Client: The target is the ribonuclease P protein component from Planctomycetota: MNSPRHPLKFPKMLRVRSRLDFAAVYERGVRVSDGCLSLVVLPNDRPTSRLGLAVSKRCGNAVCRNRLKRRLREVFRQSRADLPMGLDLVVQPRADTPLKLDALRQSLISLAKRAARKLAARSREQQAESATGGDSIAGGAS

The starting minibinder is: QSEEERLREEVRYLYEALADYGINGDEETKKEAIRRYNRAKKISPKKAERAKERYKDFFEIELDV

Folding the sequences together gives this model.
Amino acid sequence: MNSPRHPLKFPKMLRVRSRLDFAAVYERGVRVSDGCLSLVVLPNDRPTSRLGLAVSKRCGNAVCRNRLKRRLREVFRQSRADLPMGLDLVVQPRADTPLKLDALRQSLISLAKRAARKLAARSREQQAESATGGDSIAGGAS
Amino acid sequence: QSEEERLREEVRYLYEALADYGINGDEETKKEAIRRYNRAKKISPKKAERAKERYKDFFEIELDV
Repeated sequence: MNSPRHPLKFPKMLRVRSRLDFAAVYERGVRVSDGCLSLVVLPNDRPTSRLGLAVSKRCGNAVCRNRLKRRLREVFRQSRADLPMGLDLVVQPRADTPLKLDALRQSLISLAKRAARKLAARSREQQAESATGGDSIAGGAS
Repeated sequence: QSEEERLREEVRYLYEALADYGINGDEETKKEAIRRYNRAKKISPKKAERAKERYKDFFEIELDV
């Protein structure tokens, strides 16, 4: 019944190997959050950022969750010029997140930039440890 | 496929199953998350426990295993 986009037509038996790798992002990504969204973010080796969605059933029924997913995808597409490049972003809306597009967009852009800064600082720290022989790891983050 | 690669794959499957459970919250995804946790634990208890802790932190629920 689903014409061209159904698995039967493109039986990605393995469904596109995850345009982003959720497990890698969850395992190694940095977390940032505000009152609207929680993100886990990991650098990728690509020129573009990629979106993954983790919309919990606590956000509502299937209709509500699909609407929220659609809004988040739209916000991501609209925000590409304002988002840092080369990030895999797993976005988890909070259960009581506002549904206004402007609020979601402001949150997404702000959090992505914060995550990029955390990732850059983490990368610089790791490189400094390798280059200078490494010091005790303070572990104080954030 | 090396032992390191196999562990990496089991850990990846575990994180995916935990996220599915956190999103869906049903018995089917819970059972799969427990199964993957137990498989990963047999290879690396540390990595399995870390995944459980990060799952708890991100989804604010706990996998009772």

Consultant: All effects on binding are estimated from computed structures, and none has been tested experimentally.

Client: What happens with A19W, N24E, K47N and R54Y in the binder?

Consultant: Predicted binding is reduced. These replacements span the first and third helices, but neither the starting design nor this candidate docks reliably, so contacts cannot explain the loss. The starting design remains our template, the best so far and the basis for each new candidate.

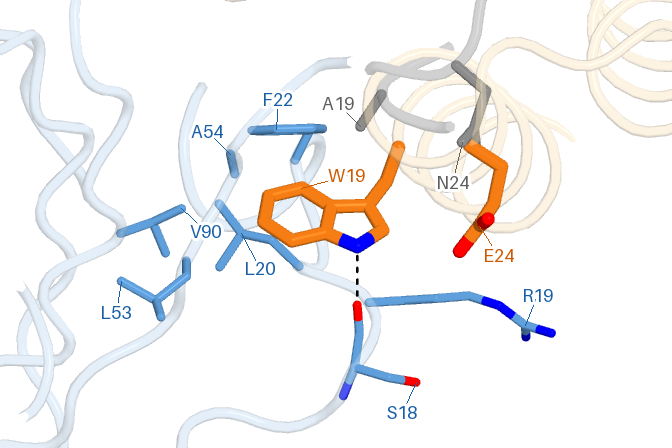
A19W and N24E are shown near target R19, F22 and A54, with old side chains gray, new ones orange and target residues blue. Each close-up shows one of several predicted models, with close polar atoms joined by dashes; the text counts only contacts that most of the models share.

Client: What about R12E alone?

Consultant: It is predicted to diminish binding. It reverses a charge on the first helix, but with placement still uncertain, I cannot name a target partner responsible.

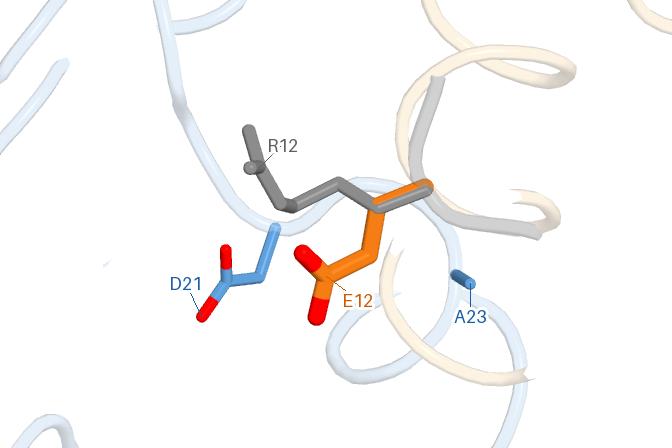
R12E is shown with target D21 and A23, the old binder overlaid on the new pose.

Client: And V11R, E16D, N24S and F58L?

Consultant: Predicted binding falls. The candidate adds a charge and shortens an acid in the first helix, and removes an aromatic ring from the third. No dependable binding position emerges to tell these effects apart.

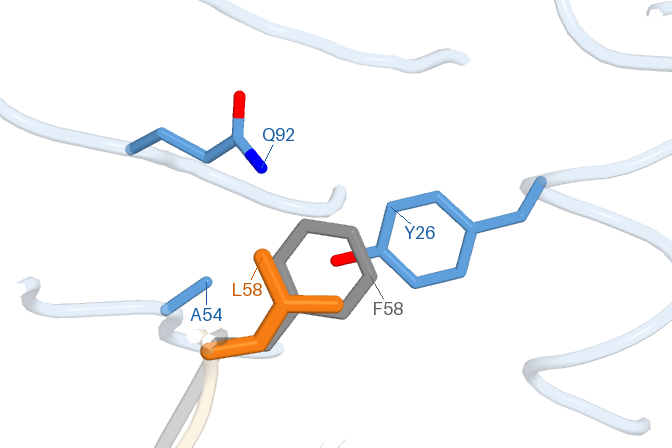
F58L is shown with target Y26, A54 and Q92, the old binder overlaid on the new pose.

Client: How do R12Y and Y15W fare?

Consultant: They are predicted to diminish binding. Both add aromatic bulk to the first helix, yet the binder's location stays unresolved, leaving the cause open. The template is still the starting design.

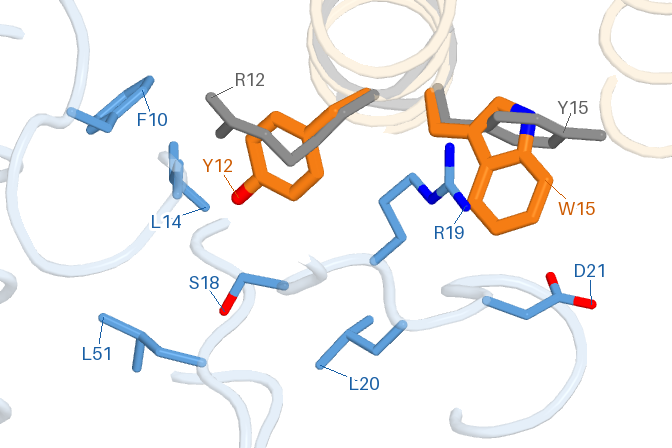
R12Y and Y15W are shown around target L14, R19 and L20, the old binder overlaid on the new pose.

Client: What does A19F do?

Consultant: It is predicted to boost binding. The binder now docks convincingly, with its F19 on the first helix resting against target F22, Y26 and A54. The ring probably covers a hydrophobic patch that alanine is too short to reach. Tryptophan brought no such gain earlier, though other replacements accompanied it. This candidate becomes the template.

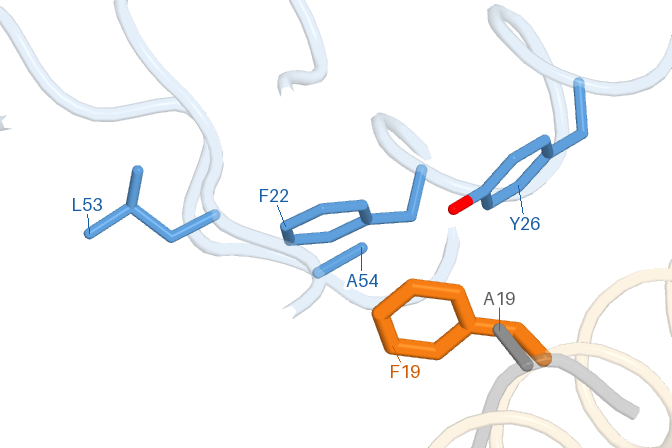
A19F is shown with target F22, Y26, L53 and A54.

Client: Suppose we make F19W, D57A and F58M.

Consultant: Predicted binding is reduced, and the docking becomes uncertain again. In the template's third helix, F58 nestles among target Y26, V40, A54, V90 and Q92, while D57 lies against target R31 and hydrogen-bonds to it through its own backbone. Flexible methionine may replace the ring poorly, and tryptophan may be too large for the F19 site, but neither is tested alone. We keep the template.

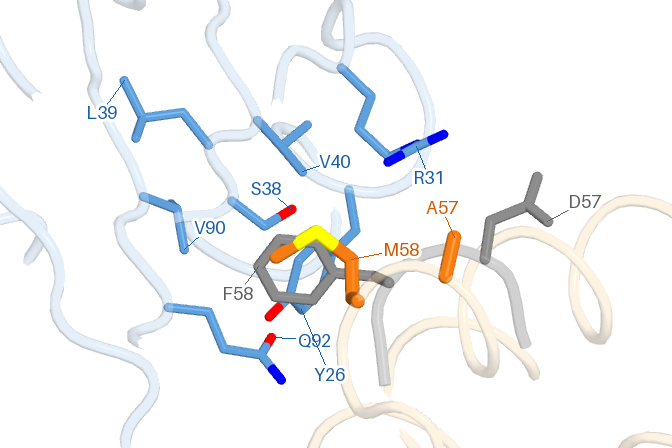
F58M and D57A are shown with target Y26, R31, V40 and Q92.

Client: What about Y15K, G22T, I23L and D57E?

Consultant: Predicted binding drops sharply, with no reliable placement. The template's Y15 lies across target A23, Y26 and E27. Its G22 backbone hydrogen-bonds to target S56, and I23 touches target A54 while pairing backbones with target K57. Losing the ring or crowding that close backbone approach could each be costly. D57E keeps the charge beside target R31, but its share is unknown.

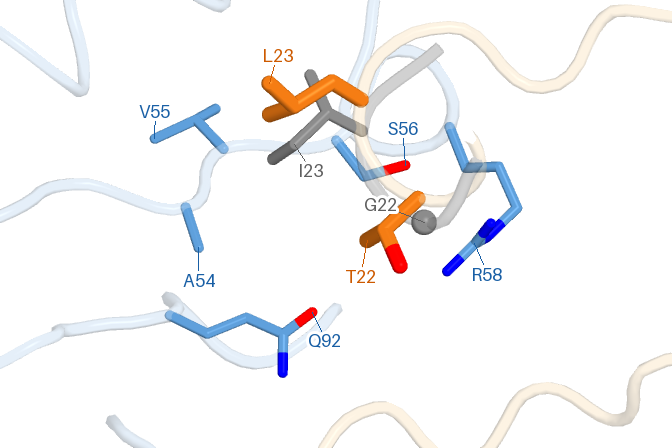
I23L and G22T are shown with target A54, V55 and S56, the candidate overlaid on the template's pose.

Client: And G22A, R54K and E60D?

Consultant: These are predicted to diminish binding greatly, and the docking is unsettled. In the template, G22 bonds to target S56, R54 hydrogen-bonds to the backbone of target Y26 and G29, and loop residue E60 forms a salt bridge with target R94. Even a methyl group might crowd position 22, while lysine lacks arginine's spread of hydrogen-bond donors and aspartate has less reach than glutamate. The replacements' effects cannot be separated.

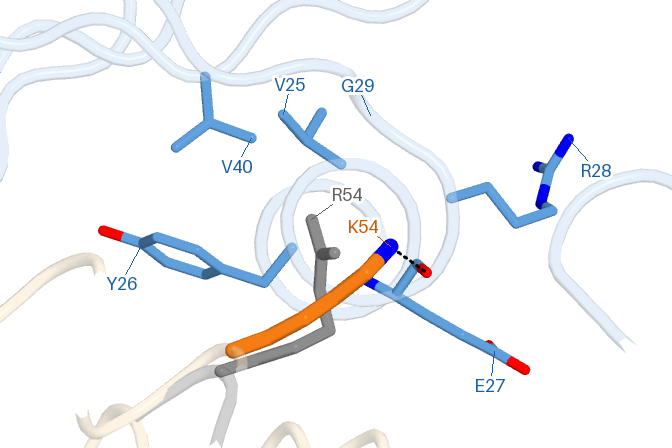
R54K is shown with target Y26, E27 and G29.

Client: How about N24E, R54G and E60G?

Consultant: Predicted binding is reduced, again without a trustworthy position. Binder N24 only grazes target K57 in the template, whereas the glycines remove the side chains that bond to the target's backbone and to its R94. Glycine at 54 could also loosen the third helix. The template stays as it is.

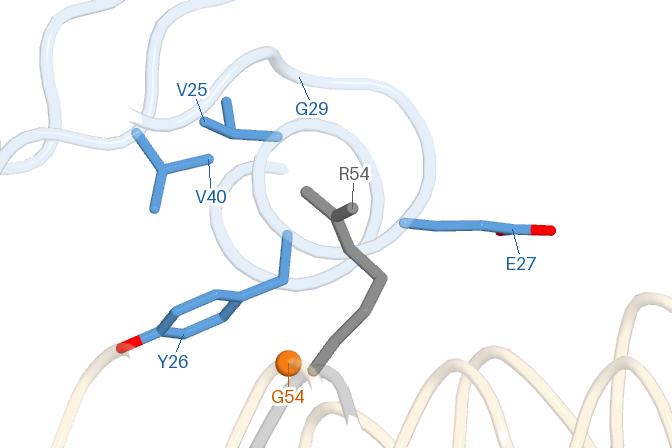
R54G is shown with target Y26, E27 and G29.

Client: What comes of E16I, D57E and I61Q?

Consultant: Predicted binding is improved. Binder I16 gives up glutamate's salt bridge with target R19 but still leans on that residue, plausibly along its nonpolar stem. E57 retains the contacts with target R31. In the binder's loop, Q61 adds a hydrogen bond to target R58, which isoleucine only rested against. No single replacement can take the credit, and all three enter the template.

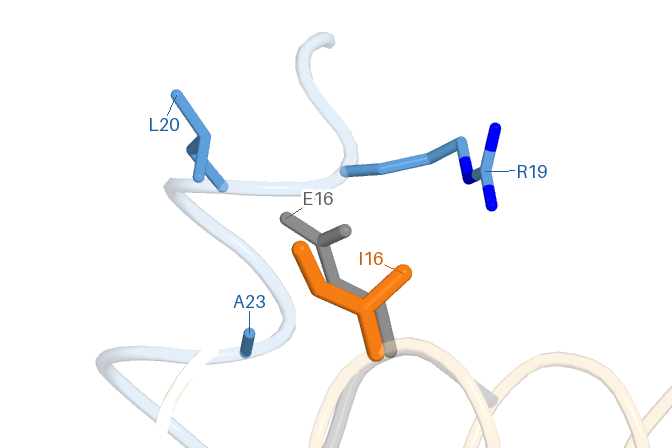
E16I is shown with target R19, L20 and A23.

Client: What about Y13N, I34V, F59T and E60G?

Consultant: Predicted binding is essentially unchanged. Binder positions 13 and 34 make no lasting target contact before or after. T59 merely brushes target R58, where F59 had a backbone hydrogen bond and also touched target Y26. The salt bridge to target R94 disappears, and binder F58 stops resting against target Q92. That salt bridge therefore looks dispensable here. We retain the template.

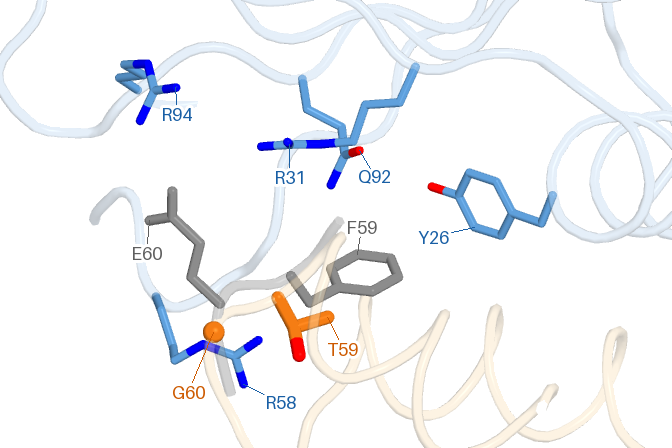
F59T and E60G are shown with target Y26, R58, Q92 and R94.

Client: And F59T by itself?

Consultant: Predicted binding again holds about level. At this third-helix position, threonine only skims target Y26, R58 and Q92, so phenylalanine's closer contacts apparently add little. It is not carried forward from this candidate.

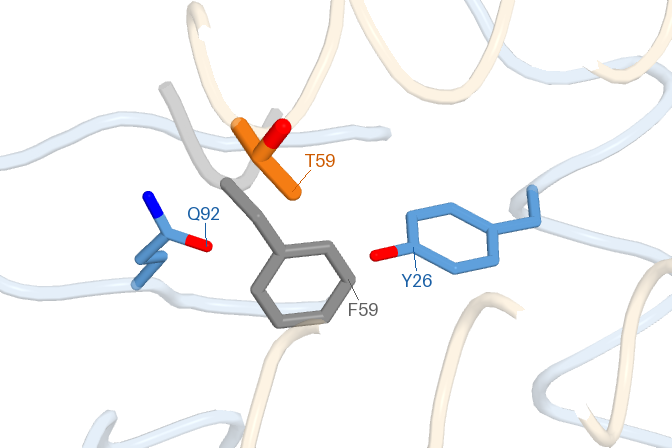
F59T is shown with target Y26 and Q92.

Client: What do R12K and F58Y do?

Consultant: They leave predicted binding about the same. Binder K12 rests against target L20 as arginine did, and I16 now touches L20 too. Y58 keeps contact with target Y26, V40 and Q92, reaches target R31 and hydrogen-bonds to the backbone of Y26, but loses target S38, L39, A54 and V90. The polar gain may offset the lost packing. The template stands.

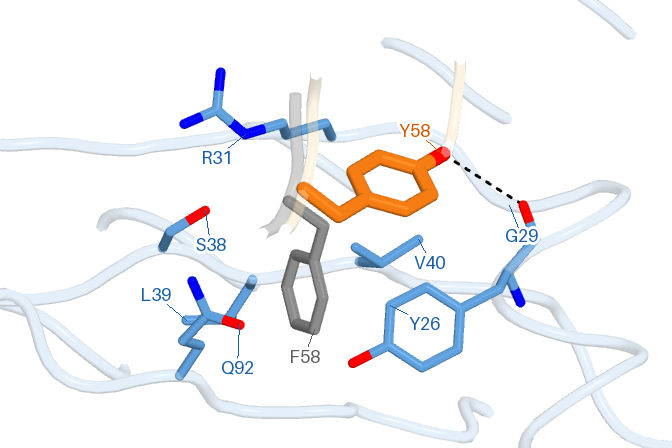
F58Y is shown with target Y26, R31, V40 and Q92.

Client: What if we combine G25N, E53R, F58Y and F59T?

Consultant: That is predicted to boost binding. Binder N25, in a loop, meets target R58, where glycine had no steady contact. Y58 again bonds to the backbone of target Y26 and sits against target R31 and V40, while T59 keeps the backbone bond to target R58. Third-helix position 53 has no lasting partner either way. Since F58Y and F59T appeared in neutral candidates, N25 is a plausible contributor, though R53 or the combination could matter. All four join the template.

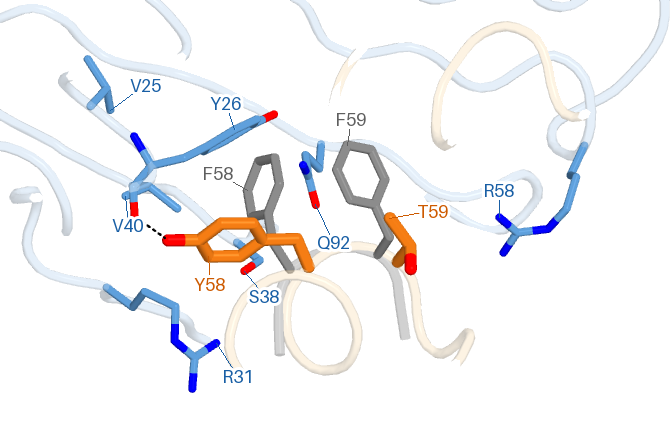
F58Y and F59T are shown with target Y26, R31, V40 and R58.

Client: How about Y15K and Q61I?

Consultant: Predicted binding is greatly reduced, and the binder no longer docks reliably. Y15K removes the ring lying over target A23, Y26 and E27, while Q61I makes the contact with target R58 nonpolar. Earlier templates docked with I61, and both candidates containing K15 fare very poorly, so I suspect the lost tyrosine, although it is never replaced alone.

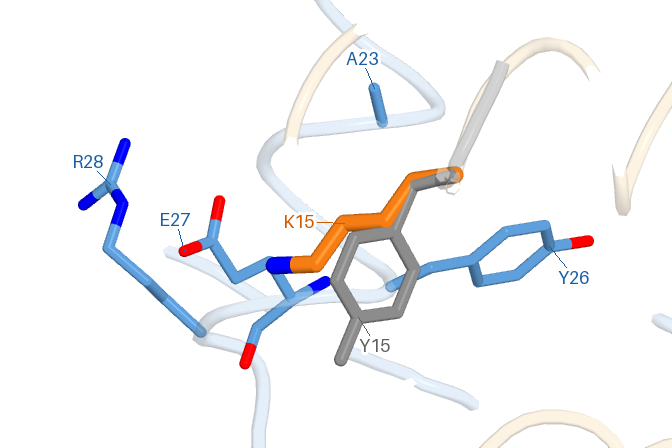
Y15K is shown with target A23, Y26 and E27, the candidate overlaid on the template's pose.

Client: And R12K with R50E?

Consultant: Predicted binding improves. Binder K12 preserves the contact with target L20, while E50 in the third helix loses arginine's hydrogen bond to the backbone of target E27 and finds no steady partner. These contacts do not explain the gain. Both replacements are kept.

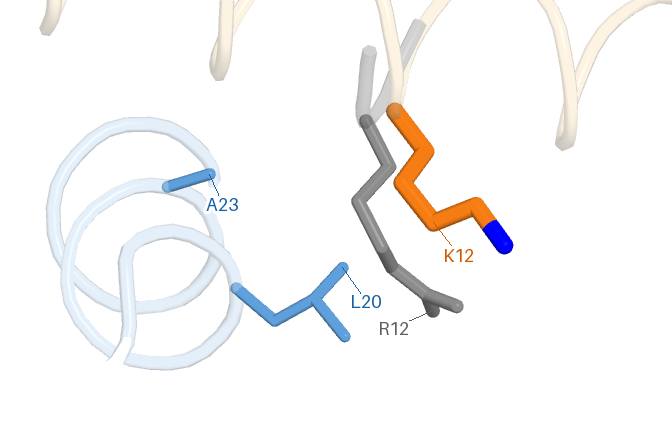
R12K is shown with target L20 and A23.

Client: Which design is best overall?

Consultant: That last candidate, with a confidently modeled interface and far better predicted binding than the start. It carries R12K, E16I, A19F, G25N, R50E, E53R, D57E, F58Y, F59T and I61Q, giving: QSEEERLREEVKYLYIALFDYGINNDEETKKEAIRRYNRAKKISPKKAEEAKRRYKEYTEQELDV

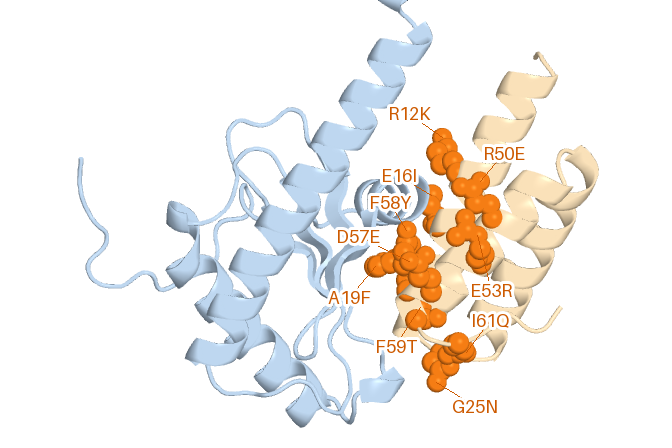
The final complex shows the target in pale blue and the binder in pale orange, with side chains that differ from the start as orange spheres.

Client: What does this target want from a binder?

Consultant: The predictions favor aromatic rings around target Y26: tyrosine at binder position 15, phenylalanine at 19, and tyrosine or phenylalanine at 58. F19 has the clearest support, since it improves predicted binding alone. Nearby, binder K12 and I16 offer nonpolar surface to target L20, and D20 forms a salt bridge with target R19.

They also favor keeping binder G22 and I23 for backbone bonds to target S56 and K57, R54 for its bond to the backbone of target G29, and an acidic residue at 57 beside target R31. Small or medium polar side chains at binder positions 25, 59 and 61 suit the surroundings of target R58, while F59 and E60 appear dispensable.

The predictions argue against glutamate at binder position 12, tested only on the starting design. They also disfavor lysine at 15, tryptophan at 19, anything larger than glycine at 22, replacing R54, and losing the ring at 58, though those warnings all come from combined replacements.